# Swap by swap: an antibody against a SnoaL-like protein

The target is a bacterial SnoaL-like domain-containing protein.

Target sequence: MALTEQKFKTWLSAYGRAWEARDGTAFAKLFADNALYYWTPFAEPKKGPAEIAAAFLAASNGQREIDFGARVLYVQAQLGAAHWSCAFTRARTGRRVHLDGVLVVQFDDGGKALSLREWWHTDER

Starting antibody Fv, with heavy (H:) and light (L:) chains each numbered sequentially: VH: QVQLVESGGGVVQPGRSLRLSCAASGFTFSKYSMHWVRQTTGKGLEWVAIIYKKEGKQYYADSVKGRLTISRDNSKNTLYLQMNSLRVEDTALYYCARQAPYSDDEGIALDIWGQGTMVTVSS VL: DIQMTQSPSTLSASVGDRVTITCRASQSVNEWVAWYQQKPGKAPNLLIYKASNLQSGVPSRFSGSGSGTEFTLTISSLQPDDFATYYCQQMNDFLTFGQGTRVEIK

This is the structural model for those sequences.
Amino acid sequence: MALTEQKFKTWLSAYGRAWEARDGTAFAKLFADNALYYWTPFAEPKKGPAEIAAAFLAASNGQREIDFGARVLYVQAQLGAAHWSCAFTRARTGRRVHLDGVLVVQFDDGGKALSLREWWHTDER
Amino acid sequence: QVQLVESGGGVVQPGRSLRLSCAASGFTFSKYSMHWVRQTTGKGLEWVAIIYKKEGKQYYADSVKGRLTISRDNSKNTLYLQMNSLRVEDTALYYCARQAPYSDDEGIALDIWGQGTMVTVSS
Amino acid sequence: DIQMTQSPSTLSASVGDRVTITCRASQSVNEWVAWYQQKPGKAPNLLIYKASNLQSGVPSRFSGSGSGTEFTLTISSLQPDDFATYYCQQMNDFLTFGQGTRVEIK
Repeated sequence: MALTEQKFKTWLSAYGRAWEARDGTAFAKLFADNALYYWTPFAEPKKGPAEIAAAFLAASNGQREIDFGARVLYVQAQLGAAHWSCAFTRARTGRRVHLDGVLVVQFDDGGKALSLREWWHTDER
Repeated sequence: QVQLVESGGGVVQPGRSLRLSCAASGFTFSKYSMHWVRQTTGKGLEWVAIIYKKEGKQYYADSVKGRLTISRDNSKNTLYLQMNSLRVEDTALYYCARQAPYSDDEGIALDIWGQGTMVTVSS
Repeated sequence: DIQMTQSPSTLSASVGDRVTITCRASQSVNEWVAWYQQKPGKAPNLLIYKASNLQSGVPSRFSGSGSGTEFTLTISSLQPDDFATYYCQQMNDFLTFGQGTRVEIK
């Protein structure tokens, strides 16, 4: 069952809503049992929904007023690529953080992410 | 000498209001994020609210959101806590506290505390 | 909310003992942990910030360590002045305090 642009948009919307709500349970549901999440190109990936949700909660628990957006760049076979942005207030400092990046997802037949890779830049004011 | 002095506590019935004040001296007040923290024998220390430096944004603990309002007047070096719709569980010693002036990489602790002002909510 | 759980709740020790208090966060808070001392009738006093940095004016017998979810406060040689309650506090997602550890002399 090939990925469509509409299916990828639906997945991206769920990803954004989970982040905006800081909802680790909803975030975990996006990933296959054996998923690999490459947070950056330099670190070991997070492995499986439980570890992915824990890392997500740790990163997002200090964020407020989270505003996620994404635009599909490419879809072929089971692979999707998107440009995404996220803005939030860092609770520790009160400063506004802007993330801008690209993600690439490979999906399983059930529409769960098997592999997620991110590249992004940050600006904090 | 750096100092914070709270005032405005008292005994009130549930549903009533109080306004707490915290007078700051000995430092440039507008350069510091400020907090309210409360303490009871049963629950220990509980963070209540932050107002970020200058006239910054405010955030609240879920237990007080919508009922308590933190504010500051930088021209008077004073922090405020407006307390509305008070409940028995709001009974506590209320401290104002200064967030330490460390760099953004280090400044997350409360380095100066007042002595507190007691709020008792009883029917 | 991030929970901070201290152990032990009460600790009895003699002057000169090495005392260790632990604090566990329910989620990672990176290095954003502080430690406070509070004596009866007084406000908390900052000891350690950012897990391991000693606040100015605090005796060198106090030290902190840890990152992520597990943190420790150590008093290398307990002194009579160290009778107090000790609190950990995270400031990664606003603030949460541990429930306190009361240190008593034997």

None of these antibodies has been made or assayed, so every structure and outcome is a prediction.

## Trial 1: What does H:Tyr59 to Gln do?

Result: Predicted affinity decreases, so the starting design remains the reference, the best so far. In CDR-H2, the tyrosine rests against target Arg64 and hydrogen-bonds to target Glu65. Glutamine only grazes Glu65, and the salt bridge from H:Lys57 to that residue disappears. A flexible amide seems a poor substitute for a ring offering both a broad face and a hydroxyl.

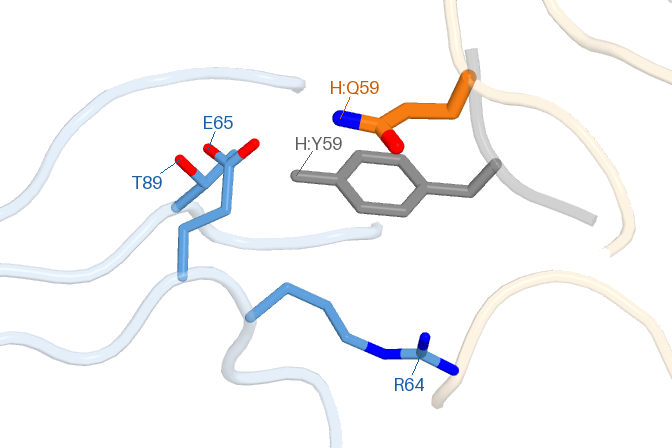
H:Tyr59 to Gln, with the old side chain gray, the new one orange and target Arg64, Glu65 and Thr89 blue. Only one of the repeated predictions is pictured each time, with dashes for its possible hydrogen bonds; some don't hold up in repeat predictions, and the text doesn't count them.

## Trial 2: How does L:Phe94 to Arg fare?

Result: The swap lowers predicted affinity. This CDR-L3 phenylalanine lies against target Arg64 and Ala91, whereas arginine finds no lasting partner, perhaps repelled by Arg64. Several polar contacts elsewhere also break.

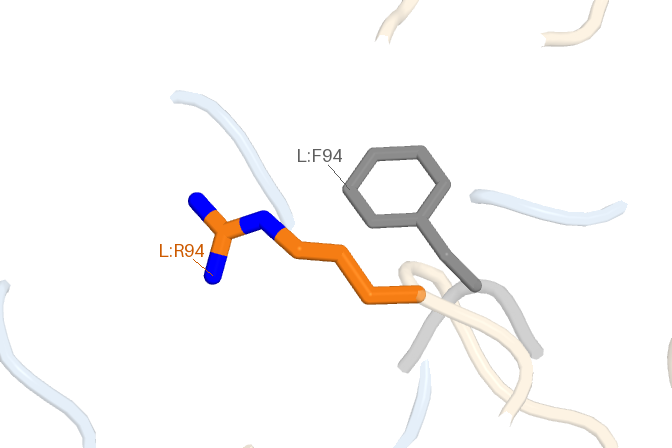
L:Phe94 to Arg, with the old binder overlaid on the new pose.

## Trial 3: What about H:Gly107 to Tyr with H:Ile108 to Leu?

Result: Predicted affinity is about unchanged, and the reference stays. In CDR-H3, leucine keeps isoleucine's contact with target Arg92, while tyrosine engages nothing consistently. A new hydrogen bond to target Gly62 may offset lost links to target Arg95 and Asn61.

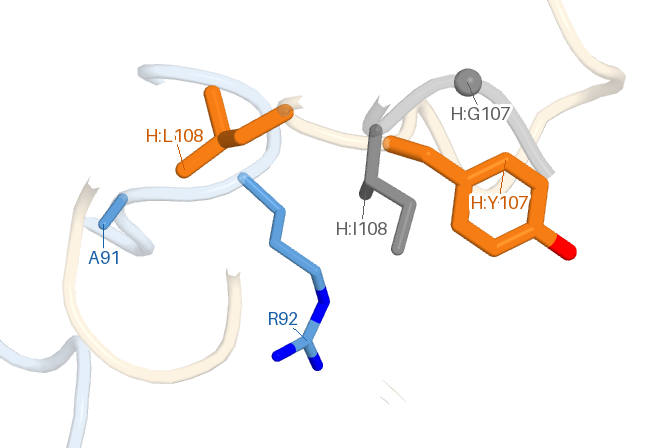
H:Gly107 to Tyr and H:Ile108 to Leu beside target Ala91 and Arg92.

## Trial 4: What follows from H:Tyr32 to Ser?

Result: Predicted affinity holds roughly level, and the swap is not kept. Neither residue makes a persistent target contact from this CDR-H1 position, which probably explains the tolerance.

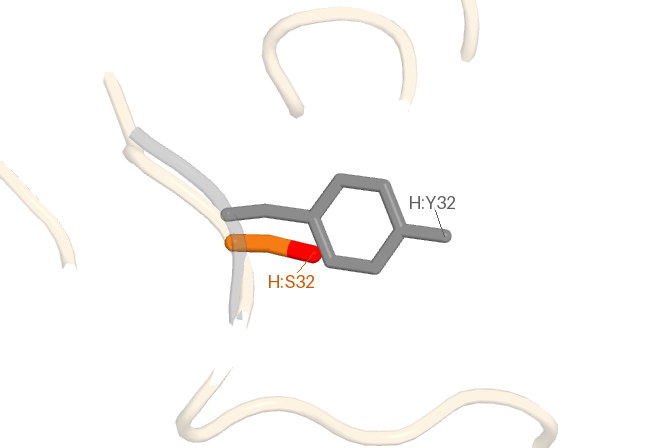
A close view of H:Tyr32 to Ser.

## Trial 5: How do H:Tyr52 to Trp, H:Tyr59 to Arg and H:Ile108 to Ser combine?

Result: Predicted affinity falls. The pose shifts, and the hydrogen bond from H:52 in CDR-H2 moves from the backbone of target Ala91 to that of Thr93. H:Arg59 pairs with target Glu65, but H:Lys57 loses its own bridge there. The small serine gives up contact with target Arg92. Any of these changes could contribute.

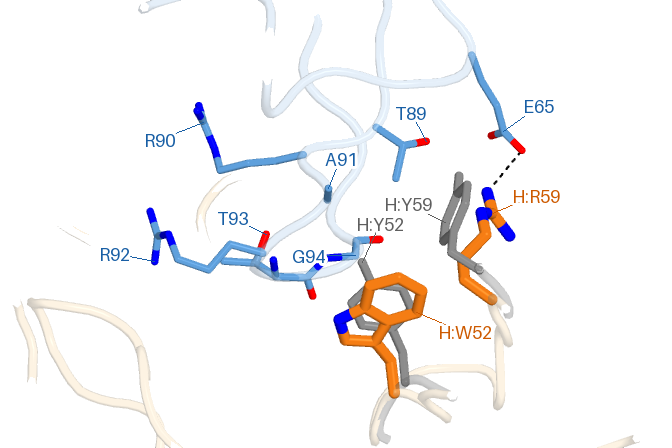
H:Tyr52 to Trp and H:Tyr59 to Arg near target Glu65 and Thr89 through Gly94.

## Trial 6: What comes of H:Tyr59 to Leu, H:Ile108 to Val and L:Asp93 to Met?

Result: Together they decrease predicted affinity. All three new side chains touch the target, but leucine cannot hydrogen-bond to target Glu65, and methionine forfeits the CDR-L3 salt bridge to target Arg64. L:Asp1 picks up bridges to target Arg22 and Arg64, apparently too little compensation for these and other losses.

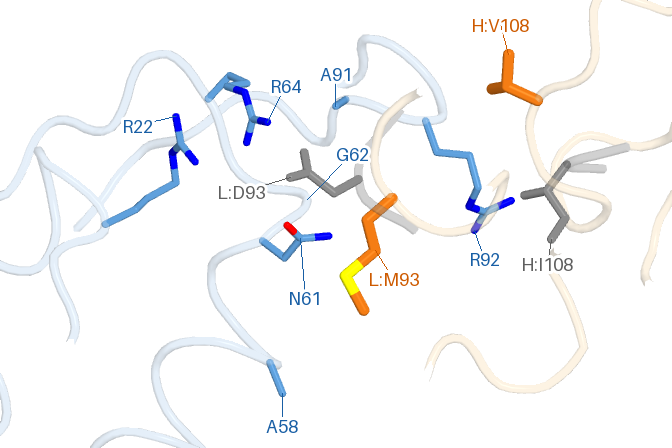
L:Asp93 to Met and H:Ile108 to Val among target residues including Asn61, Arg64 and Arg92.

## Trial 7: What about H:Tyr59 to Leu, L:Gln27 to Glu and L:Asn92 to His?

Result: Predicted affinity decreases sharply. Each swap replaces a hydrogen-bonding residue: H:Tyr59 partners target Glu65, while L:Gln27 in CDR-L1 and L:Asn92 in CDR-L3 partner target Asn61. The variant cannot be placed reliably, so its contacts are unknown.

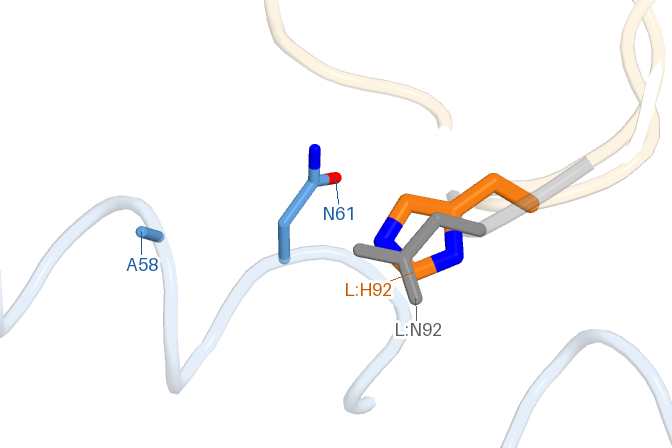
L:Asn92 to His near target Ala58 and Asn61.

## Trial 8: What does H:Tyr59 to Val do?

Result: Predicted affinity drops. The short, branched valine keeps neither of tyrosine's contacts with target Arg64 and Glu65, and L:Gln27 loses its bond to target Asn61. Alongside the glutamine result, this suggests the position needs tyrosine's reach and shape.

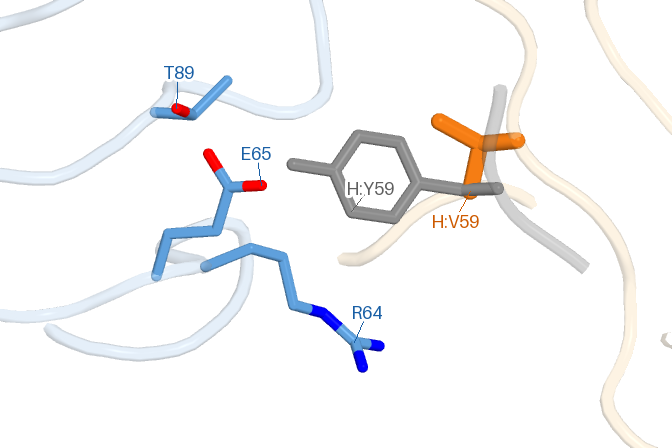
H:Tyr59 to Val beside target Arg64, Glu65 and Thr89.

## Trial 9: How does H:Ile108 to Leu fare alone?

Result: Predicted affinity increases, and this design becomes the reference. Leucine branches farther from the backbone than isoleucine and nestles against target Ala91 as well as Arg92. New hydrogen bonds join L:Asn92 to target Arg92 and L:Asp93 to the backbone of target Gly62. In trial 3, the accompanying H:Tyr107 apparently cancels this benefit.

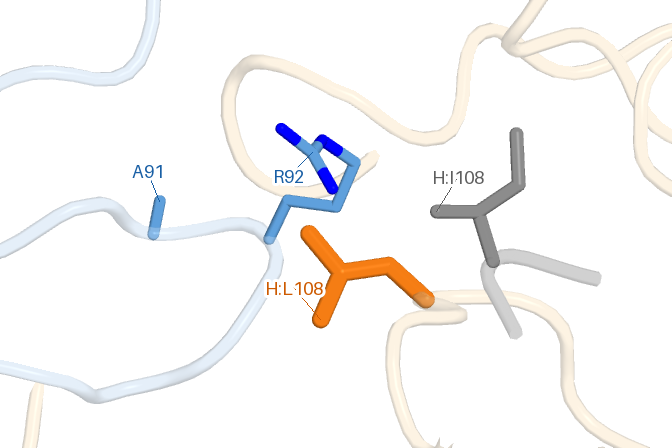
H:Ile108 to Leu beside target Ala91 and Arg92.

## Trial 10: What follows from H:Tyr52 to Ser, H:Glu106 to Asp and H:Leu108 to Met?

Result: Predicted affinity falls steeply. No dependable pose emerges. Serine is probably too short to replace a tyrosine that bonds to target Ala91 and covers Thr93 and Gly94, but the CDR-H3 swaps could also matter.

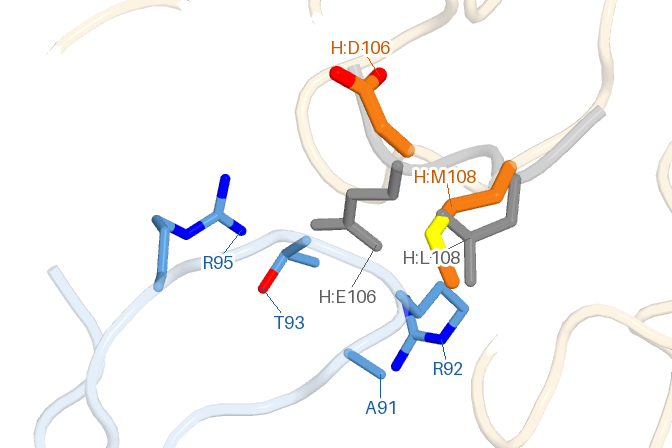
H:Leu108 to Met and H:Glu106 to Asp, overlaid on the earlier pose near target Ala91, Arg92, Thr93 and Arg95.

## Trial 11: How do H:Tyr52 to Asn, H:Glu106 to Asn and L:Phe94 to Ser combine?

Result: The decrease in predicted affinity is large, and placement is again uncertain. H:Glu106 has no regular partner in the reference, so the likelier cause is removing the aromatic residues that both contact target Ala91.

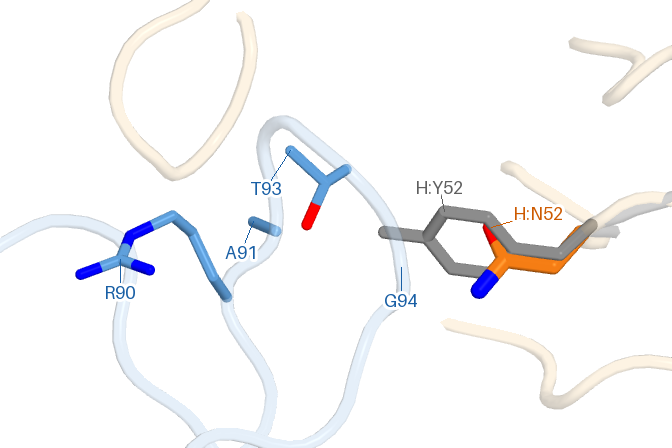
H:Tyr52 to Asn, overlaid on the earlier pose near target Arg90, Ala91, Thr93 and Gly94.

## Trial 12: What comes of H:Lys54 to Glu, H:Glu106 to Asp and L:Asn92 to Val?

Result: Predicted affinity rises, and all three swaps enter the reference. H:Glu54 in CDR-H2 just brushes target Arg95, as H:Asp106 does target Arg92. Valine trades hydrogen bonds to target Asn61 and Arg92 for packing against Asn61. Elsewhere, H:Gln99 gains a bond to the Arg92 backbone and H:Tyr52 settles against target Ala91, while L:Ile2 and L:Trp32 lose contacts. Replacing lysine with an acid may suit this arginine-rich stretch, though no swap is isolated.

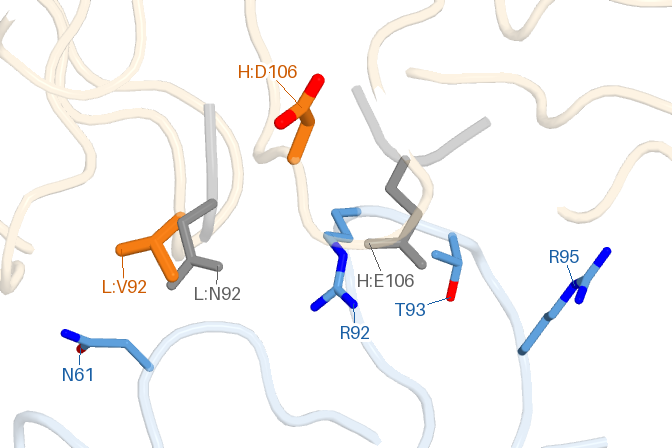
L:Asn92 to Val and H:Glu106 to Asp with target Asn61, Arg92, Thr93 and Arg95.

## Trial 13: What about H:Asp104 to Ser, H:Gly107 to Ala and L:Asp93 to Ser?

Result: Predicted affinity drops far below that of the reference, with no trustworthy pose. In the reference, L:Asp93 forms salt bridges with target Arg22 and Arg64, and H:Asp104 in CDR-H3 makes a backbone hydrogen bond with target Arg92. Removing negative charge plausibly hurts, and replacing glycine may also reshape the loop.

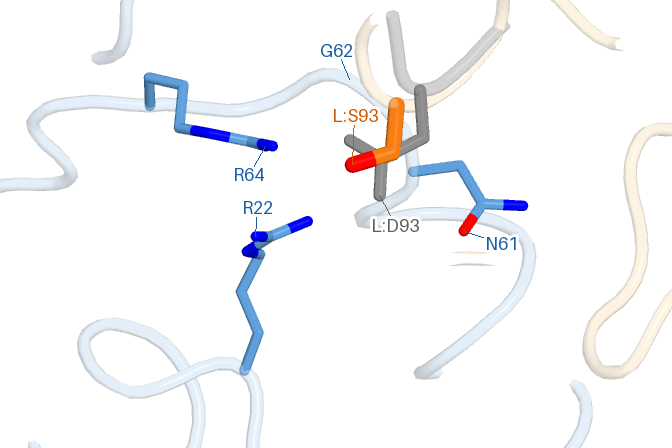
L:Asp93 to Ser, overlaid on the earlier pose near target Arg22, Asn61, Gly62 and Arg64.

## Trial 14: What do H:Gln99 to Phe and L:Ser28 to Thr do?

Result: The pair greatly decreases predicted affinity. In CDR-H3, phenylalanine lacks glutamine's amide and loses the bond to the backbone of target Arg92. In CDR-L1, threonine leans on target Ala58, and serine's backbone hydrogen bond with target Asn61 is gone. These losses, with others nearby, suggest a disturbed fit across both chains.

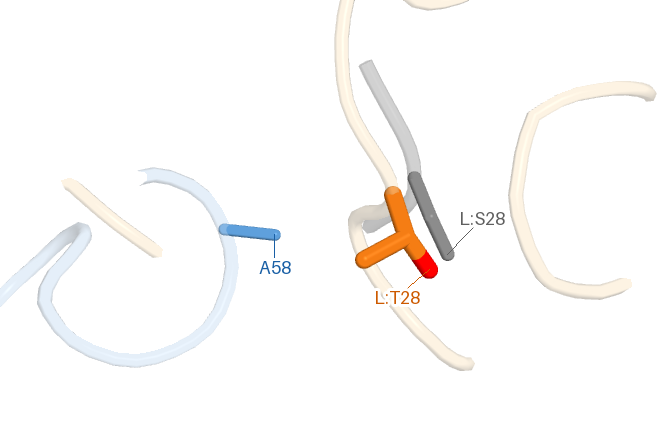
L:Ser28 to Thr near target Ala58, with the old binder overlaid on the new pose.

## Trial 15: How do H:Tyr59 to Val, H:Asp106 to Glu and L:Phe94 to Tyr fare?

Result: Predicted affinity declines. L:Tyr94 preserves the ring's contacts with target Arg64 and Ala91, and either acid at H:106 only skims target Arg92. Valine again loses touch with the target and, given trial 8, is the main suspect.

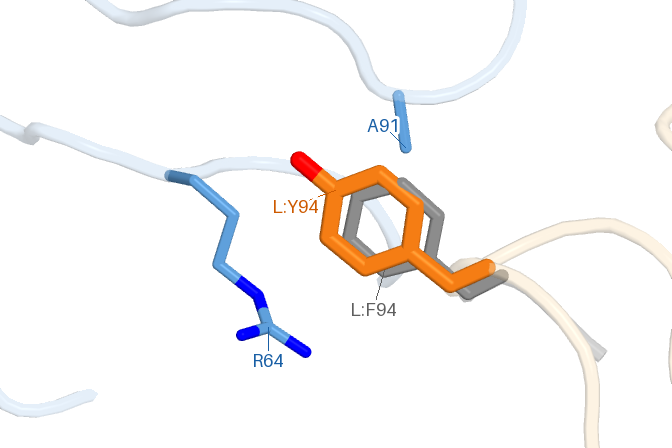
L:Phe94 to Tyr beside target Arg64 and Ala91.

## Trial 16: What follows from H:Asp105 to Glu and H:Leu108 to Ala?

Result: These swaps reduce predicted affinity. In CDR-H3, glutamate turns a glancing contact with target Arg92 into a backbone hydrogen bond. Alanine still meets Arg92 but no longer reaches target Ala91, and H:Tyr59 and L:Asp93 lose contacts too. The losses seem to outweigh the new bond.

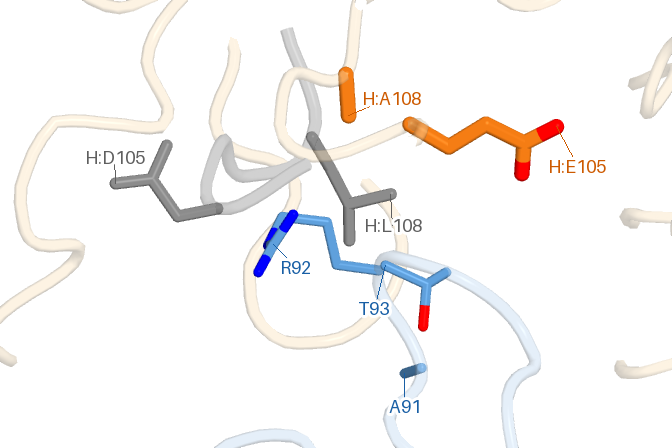
H:Leu108 to Ala and H:Asp105 to Glu near target Ala91, Arg92 and Thr93.

## Trial 17: What do L:Asn30 to Glu and L:Met91 to Glu do?

Result: Predicted affinity increases, and both swaps are kept. The contacts do not explain why: L:30 in CDR-L1 only grazes target Ala58 before and after, and L:91 in CDR-L3 has no stable partner either way. Longer-range attraction to the target's arginines is one possibility.

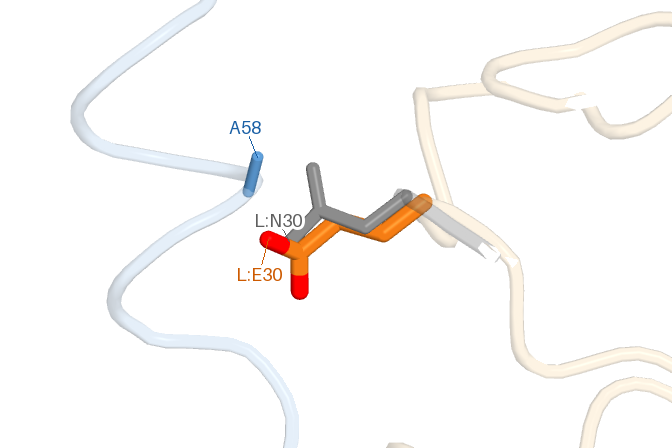
L:Asn30 to Glu near target Ala58.

## The resulting design

The best design comes from trial 17, with predicted affinity far above the start and a confidently modelled interface. It carries H:Lys54 to Glu, H:Glu106 to Asp, H:Ile108 to Leu, L:Asn30 to Glu, L:Met91 to Glu and L:Asn92 to Val.

Final sequence: VH: QVQLVESGGGVVQPGRSLRLSCAASGFTFSKYSMHWVRQTTGKGLEWVAIIYKEEGKQYYADSVKGRLTISRDNSKNTLYLQMNSLRVEDTALYYCARQAPYSDDDGLALDIWGQGTMVTVSS VL: DIQMTQSPSTLSASVGDRVTITCRASQSVEEWVAWYQQKPGKAPNLLIYKASNLQSGVPSRFSGSGSGTEFTLTISSLQPDDFATYYCQQEVDFLTFGQGTRVEIK

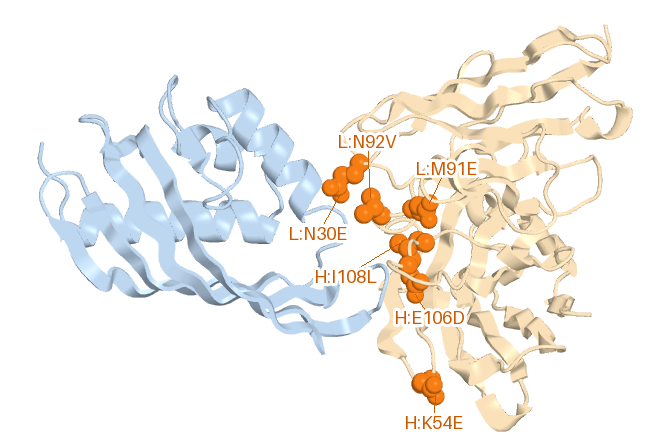
The final complex, with the target pale blue, the binder pale orange and changed side chains as orange spheres.

## What this target wants

Around target Ala91 to Gly94, the predictions favor close packing and hydrogen bonds to the backbone: leucine at H:108, tyrosine at H:52 and glutamine at H:99, with H:Asp105 pairing with target Arg92. Of these, only the leucine is tested alone.

Around target Arg64 and Glu65, they favor the rings of H:Tyr59 and L:Phe94, flanked by complementary charges: H:Lys57 for target Glu65 and L:Asp93 for target Arg22 and Arg64. L:Gln27, L:Ser28 and L:Val92 hold target Asn61.

Extra acidic residues near the interface appear helpful, though they arrive only in combinations, and the one containing L:Glu27 fares poorly. The predictions argue against replacing H:Tyr59, putting arginine at L:94, shrinking H:52 or H:108, and giving up the charge of L:Asp93 or the amide of H:Gln99.